The target is large subunit ribosomal protein L38e from Pentapetalae.

Target sequence: MVCAENFCSNSCCVLLCNLQPKQIHEIKDFLLTARRPDATSVRIKKSKDVVKFKVRCSKYLYTLCVFDLQKADKLKQPLPPGLSVQDL

Starting nanobody, numbered sequentially along the chain: EVQLVESGGGLVQAGGSLGLSCSASGLTEEVLMNGWYRQAPGKQREFVARILFDGSADYADTVKGRFTISRDNAKNTVYLQMNSLKPEDTAVYYCSSFTLDSPDYWGQGTLVTVSS

Structure prediction before any mutation:
Amino acid sequence: MVCAENFCSNSCCVLLCNLQPKQIHEIKDFLLTARRPDATSVRIKKSKDVVKFKVRCSKYLYTLCVFDLQKADKLKQPLPPGLSVQDL
Amino acid sequence: EVQLVESGGGLVQAGGSLGLSCSASGLTEEVLMNGWYRQAPGKQREFVARILFDGSADYADTVKGRFTISRDNAKNTVYLQMNSLKPEDTAVYYCSSFTLDSPDYWGQGTLVTVSS
Repeated sequence: MVCAENFCSNSCCVLLCNLQPKQIHEIKDFLLTARRPDATSVRIKKSKDVVKFKVRCSKYLYTLCVFDLQKADKLKQPLPPGLSVQDL
Repeated sequence: EVQLVESGGGLVQAGGSLGLSCSASGLTEEVLMNGWYRQAPGKQREFVARILFDGSADYADTVKGRFTISRDNAKNTVYLQMNSLKPEDTAVYYCSSFTLDSPDYWGQGTLVTVSS
């Protein structure tokens, strides 16, 4: 695991890698991430104006923010069948 | 206008093979996933196979190991190779295109009949 904050050589940089989610900006990148062998689950949290898709991988929690609620609902379809999906 | 056209259906004996094609035209949106579905007489439409934009594929348990989905992006064509066909595979086969910004697109269907 490489954390950008490890360049500062203090111990809080390591904890930040585990506490700070990695942002995904493209829907295709999210779909590829969800199909990684080390992806174990996806959590979907709906808010008033945004739906967050969080993919748990071995090192990072990857987050996609979708601001179009109709697109977010459709995005559940292409998820891999073996992935645990928690719709919160 | 978007059009999906299935072809390759026909009559085949049990144990035989058949290849289906689905040609797409008029697509202006990015297609994230293509799929094949089938509907036997008196039954609900069921999932058969799908292929994502990266080429990864998922199959219904009933067809795993016998059917193969593939895609030719240059021709905008999706294929379904069906091997070891059984009479229960008899159905009208439909292709689909999945986009995020529009309802799913569907073809008119192609009939596959597997005789015993």

All structures and effects described here are computed predictions that have not been checked by experiment.

The first mutant carries L52A, in CDR2 of the binder. Should it be adopted, the target is predicted to be held far more weakly. In the parent, the best design so far, L52 packs against target R35, whereas the mutant cannot be placed on the target with confidence. Arginine has a hydrocarbon stem beneath its charged tip, and alanine is probably too short to cover it.

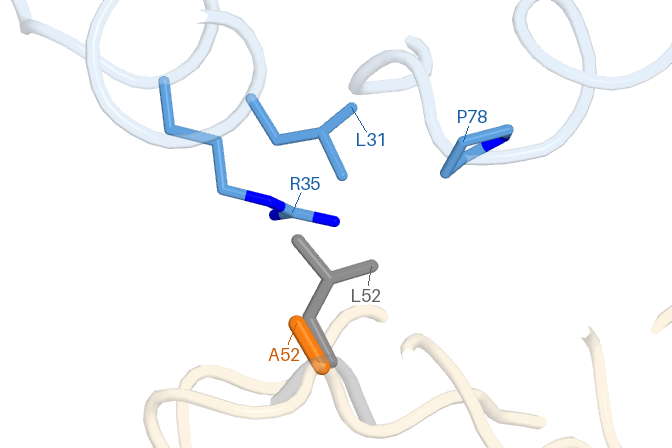
L52A is shown near target L31, R35 and P78, with the old side chain gray, the new one orange and target residues blue. In every panel, a dashed line is a polar contact in that particular model; the discussion ignores those that don't recur across predictions.

Following N34D, in CDR1, the binder is expected to bind about as strongly as before. Neither asparagine nor aspartate makes steady contact with the target, so the added charge apparently has no partner. The parent is retained.

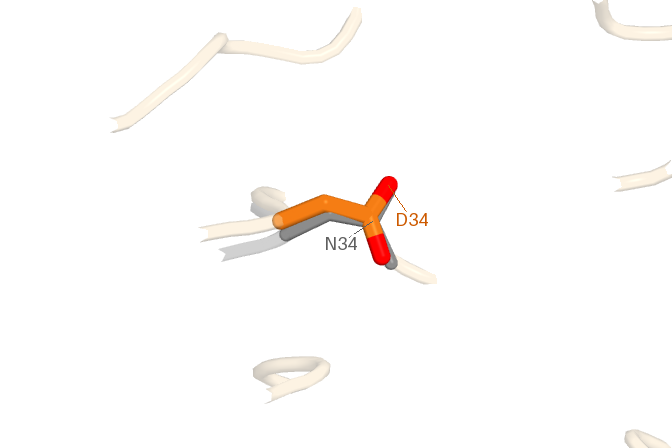
N34D is shown with no target residue close enough to draw.

The predicted effect of R50W, in CDR2, is negative. Binder R50 hydrogen-bonds to the backbone of target Q77 and L79, despite lying near the like charge of target R35. Tryptophan instead rests against target Q77 and P78, while binder L52 gains contact with target L31. The new packing seems a poor exchange for those hydrogen bonds, and arginine stays.

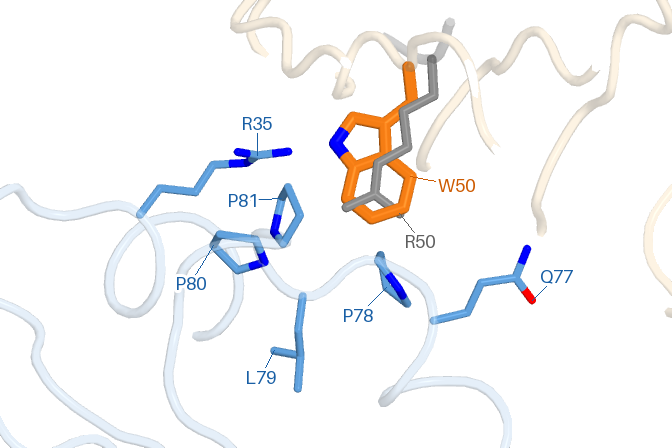
R50W is shown with target R35 and Q77 through P81.

If L100S were made in CDR3, binding would probably be compromised. The leucine lies against target I27, K74 and L75, but serine touches only I27. Contacts shift elsewhere too: binder F98 trades target Q77 for L75, and binder D58 leaves target P81. A small polar side chain appears unable to fill this largely nonpolar site.

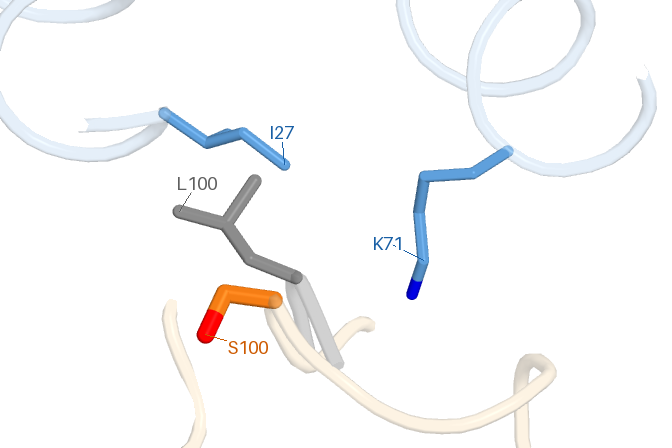
L100S is shown near target I27 and K71, with the old binder laid onto the new pose.

If D104P goes ahead in CDR3, the mutant is predicted roughly to match the parent. The aspartate's salt bridge with target K74 disappears and proline finds no steady contact, although the backbone of binder L100 gains a hydrogen bond to that lysine. The bridge may be worth little, or the new bond may compensate. The parent is kept.

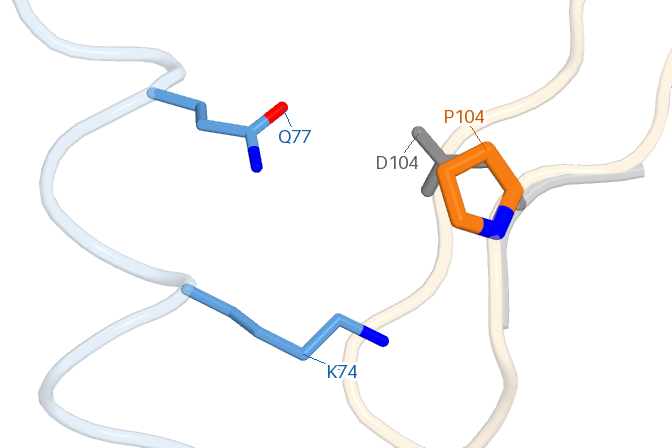
D104P is shown beside target K74 and Q77.

Should M33I be adopted in CDR1, the modelled hold on the target will be weaker. Both side chains pack against target P78, but the mutant loses the contact between binder D58 and target P81. Flexible methionine may seat this target loop better than branched isoleucine, though the contacts offer only a partial explanation.

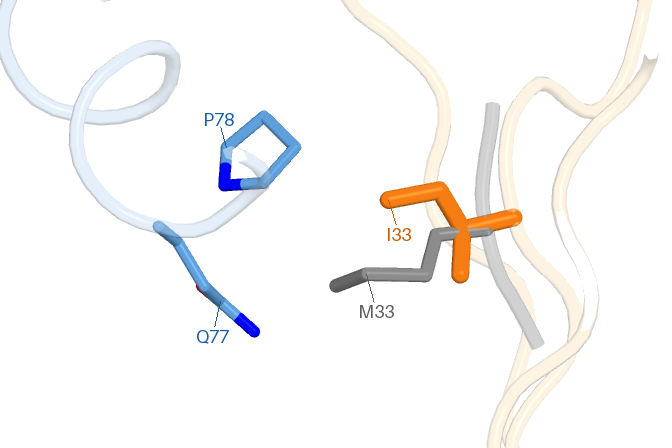
M33I is shown against target Q77 and P78.

Following D104E, the binder is predicted to bind more strongly. The salt bridge with target K74 gives way to a hydrogen bond with target Q77, plausibly because glutamate reaches one methylene farther. As with proline, giving up the bridge brings no overall penalty. This mutant becomes the parent.

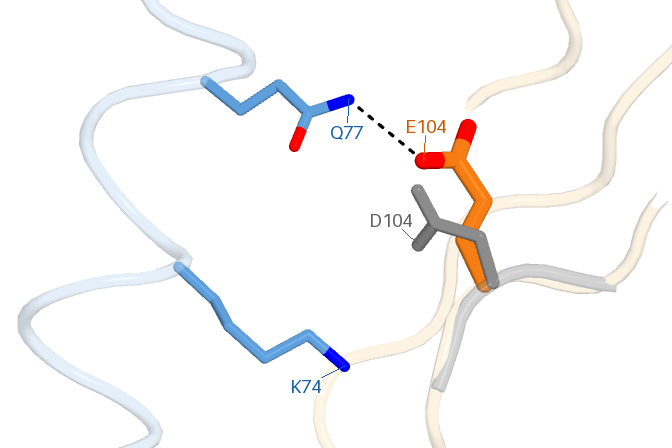
D104E is shown with target K74 and Q77.

The computed effect of E29F, in CDR1, is positive. Neither glutamate nor phenylalanine touches the target steadily, so the contacts do not explain the gain. The substitution is carried forward alongside D104E.

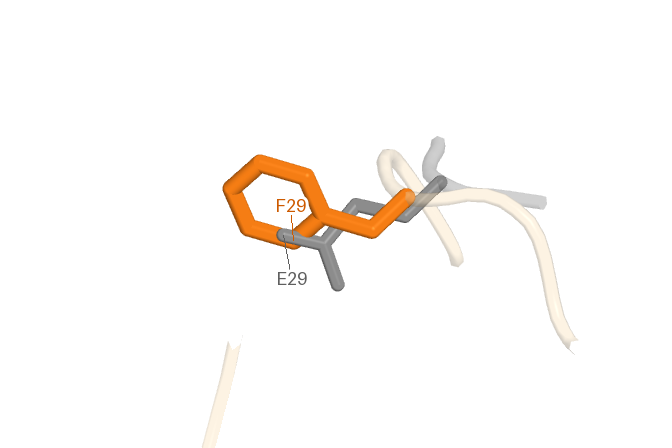
E29F is shown with no target residue near enough to draw.

If D54M+S56D were made in CDR2, binding would probably be improved. Binder D54 touches only target L32, whereas methionine extends across target L31, L32 and R35, a helical surface whose leucines should suit a nonpolar partner. Binder S56 by now only grazes target R35, and aspartate packs against it without forming a salt bridge. Meanwhile, the hydrogen bond from binder E104 to target Q77 is lost. The gain belongs to the pair, and both substitutions enter the parent.

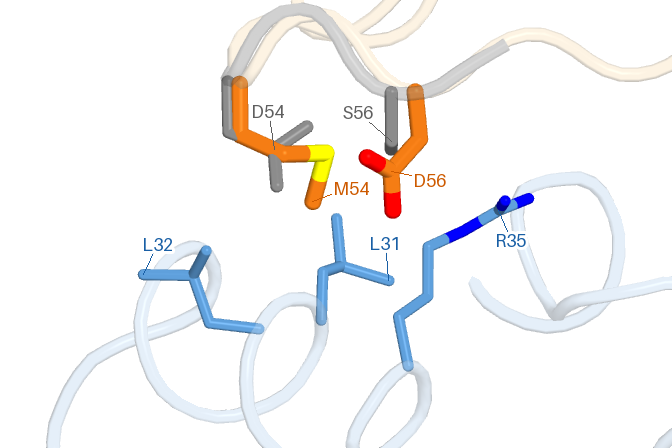
D54M+S56D is shown against target L31, L32 and R35.

If M54D+E104P goes ahead, the parent is expected to remain by far the better binder. Position 54 retreats to touching target L32 alone, proline gives up the glutamate's faint contact with target Q77, and binder M33 also loses that glutamine. Reduced coverage of the helix is a plausible cause, but proline may share the cost, since glutamate earlier outperformed the aspartate that proline only matched.

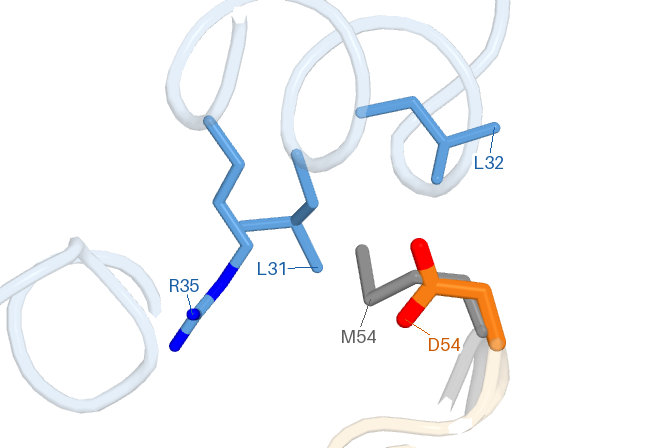
M54D is shown with target L31, L32 and R35.

Should L52E be adopted, the target is predicted to be held far more weakly. Glutamate keeps the packing against target R35 and adds a salt bridge to it. Around it, however, binder R50 loses target P78, binder M54 loses target L31, and binder L100 loses target K71. Taken with the alanine mutant, this suggests that position 52 needs nonpolar bulk, for which an ion pair is no replacement.

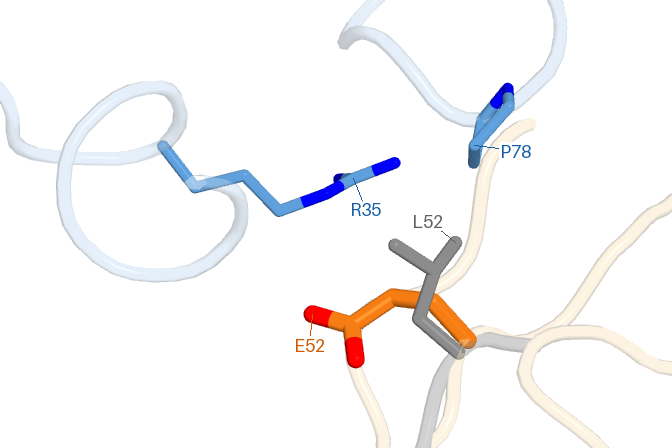
L52E is shown near target R35 and P78.

Following M54Y+L100Y, the binder is expected to bind much more weakly. In the parent, M54 covers target L31, L32 and R35, and L100 sits among target I27, K71, K74 and L75. With both tyrosines present, no reliable binding arrangement emerges. Rigid rings may crowd sites that accept aliphatic chains, but this mutant cannot separate the two substitutions.

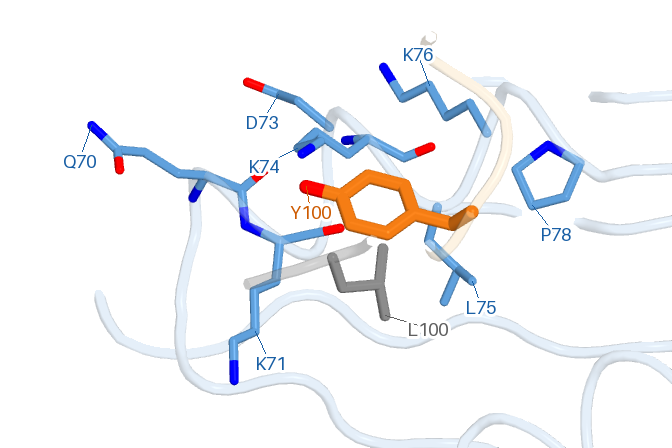
L100Y is shown near target Q70, K71, D73 through K76 and P78, with the mutant laid onto the parent's pose.

The predicted effect of L32I+D56S is roughly neutral. In CDR1, binder L32 contacts target K28, while isoleucine contacts target P78 instead. Serine at binder position 56 packs against target R35 just as aspartate does. Unless the substitutions offset each other, the charge at 56 matters little, which hints that methionine supplied the earlier gain from D54M+S56D. The parent stands.

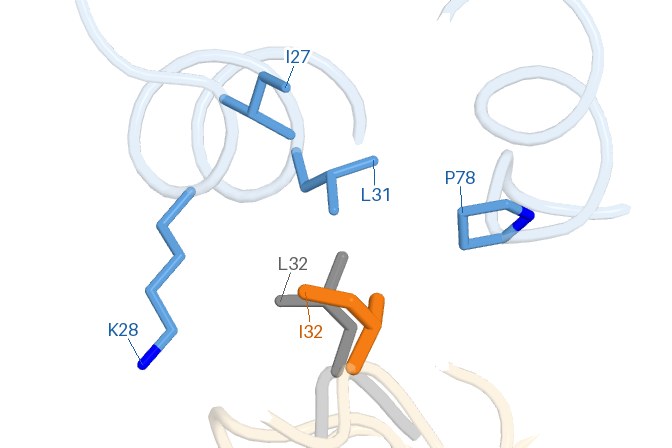
L32I is shown among target I27, K28, L31 and P78.

If D58S+D101N were made, binding would probably be severely compromised. In CDR2, binder D58 forms a salt bridge with target R35 and packs on P81, and serine does neither. In CDR3, binder D101 forms a salt bridge with target K71, which asparagine merely brushes. Binder R50 also loses its hydrogen bond to the backbone of target Q77, while binder L32 and L52 pick up nonpolar contacts. The lost ion pairs likely matter, although their separate shares are unknown.

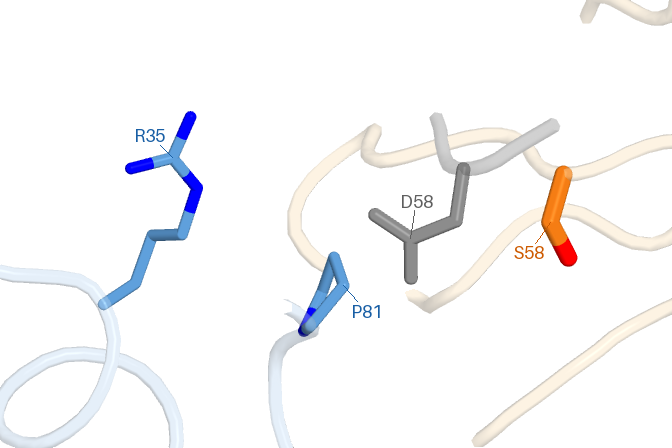
D58S is shown beside target R35 and P81.

If L100Y goes ahead alone, the parent is predicted to be much the better binder. Leucine's fit among target I27, K71, K74 and L75 again gives way to a complex that cannot be modelled with confidence. This substitution is thus enough to account for the double tyrosine result, leaving M54Y unjudged. With serine apparently too small and tyrosine too bulky, the site seems to want a medium-sized nonpolar side chain.

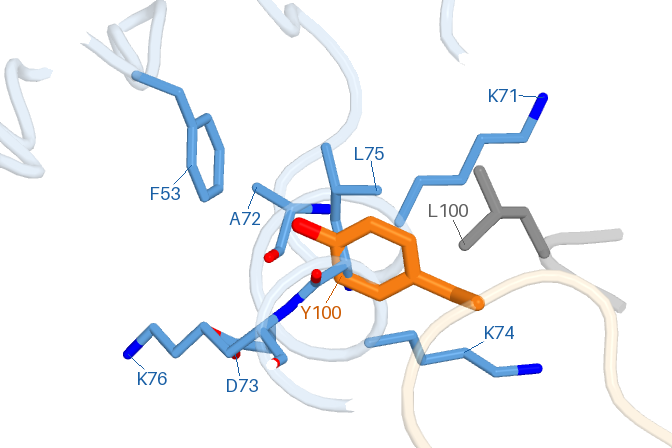
L100Y is shown near target F53 and K71 through K76, with the mutant laid onto the parent's pose.

Should R50S be adopted, the computed hold on the target will be far weaker. Serine makes no steady contact, giving up arginine's hydrogen bonds to the backbone of target Q77 and L79 and its packing on target P78. Binder M54 also loses target R35. Both serine and tryptophan remove the like charge near R35 yet fare worse, so arginine's bonds to the backbone appear to outweigh any repulsion.

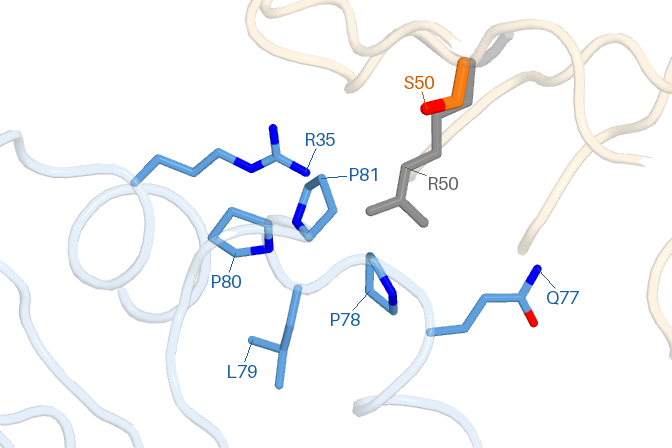
R50S is shown with target R35 and Q77 through P81.

Following F53R+D58E, both in CDR2, the binder is predicted to bind far more weakly. In the parent, F53 lies across target K28, L31 and L32, and D58 pairs with target R35 while touching P81. The mutant settles into no trustworthy position. Arginine would bring positive charge to a patch of leucines and lysine, and glutamate might overreach its partner, but neither effect is isolated.

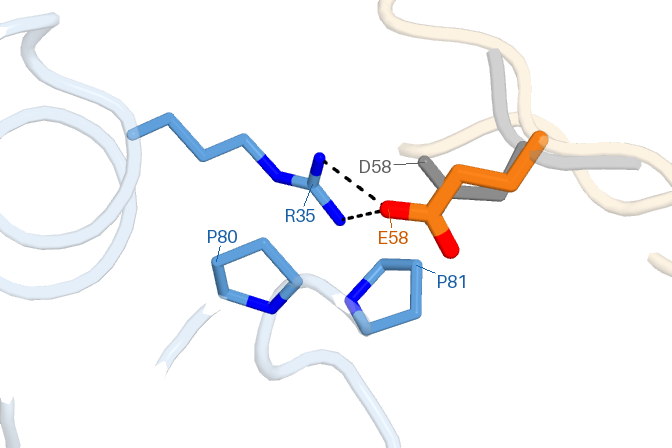
D58E is shown near target R35, P80 and P81.

The best design overall carries E29F+D54M+S56D+D104E. It is predicted to bind far better than the starting nanobody, and its interface is modelled with confidence.

Final sequence: EVQLVESGGGLVQAGGSLGLSCSASGLTFEVLMNGWYRQAPGKQREFVARILFMGDADYADTVKGRFTISRDNAKNTVYLQMNSLKPEDTAVYYCSSFTLDSPEYWGQGTLVTVSS

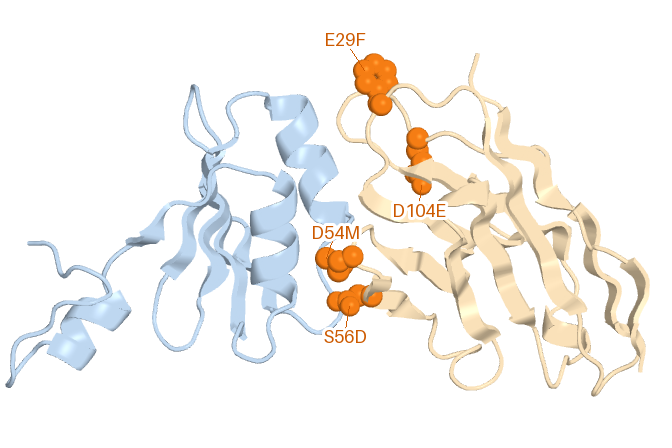
The final complex is shown with the target pale blue, the binder pale orange and the side chains that differ from the start as orange spheres.

For this target, the predictions favor nonpolar packing bordered by well-placed polar groups. Binder L52, F53 and M54 cover the target helix from K28 to R35, and binder L100 fills the site beside target I27 and L75. At target Q77 through L79, the favored partners are arginine at binder position 50, for backbone hydrogen bonds, and methionine at 33, for packing. Binder D58 and D101 pair with target R35 and K71 and are best kept as aspartates, on their joint evidence. Binder E30 against target K28, and F98, T99 and S102 around target K74, also contribute contacts but remain untested. F29 and E104 are favored although neither has a steady contact in the final model, while positions 32, 34 and 56 appear tolerant of the substitutions tried.

The predictions disfavor shrinking or charging L52, putting serine or tyrosine at 100, exchanging M33 for isoleucine, and replacing R50 with tryptophan or serine. They also caution against adding a salt bridge to this positively charged surface at the expense of nonpolar packing.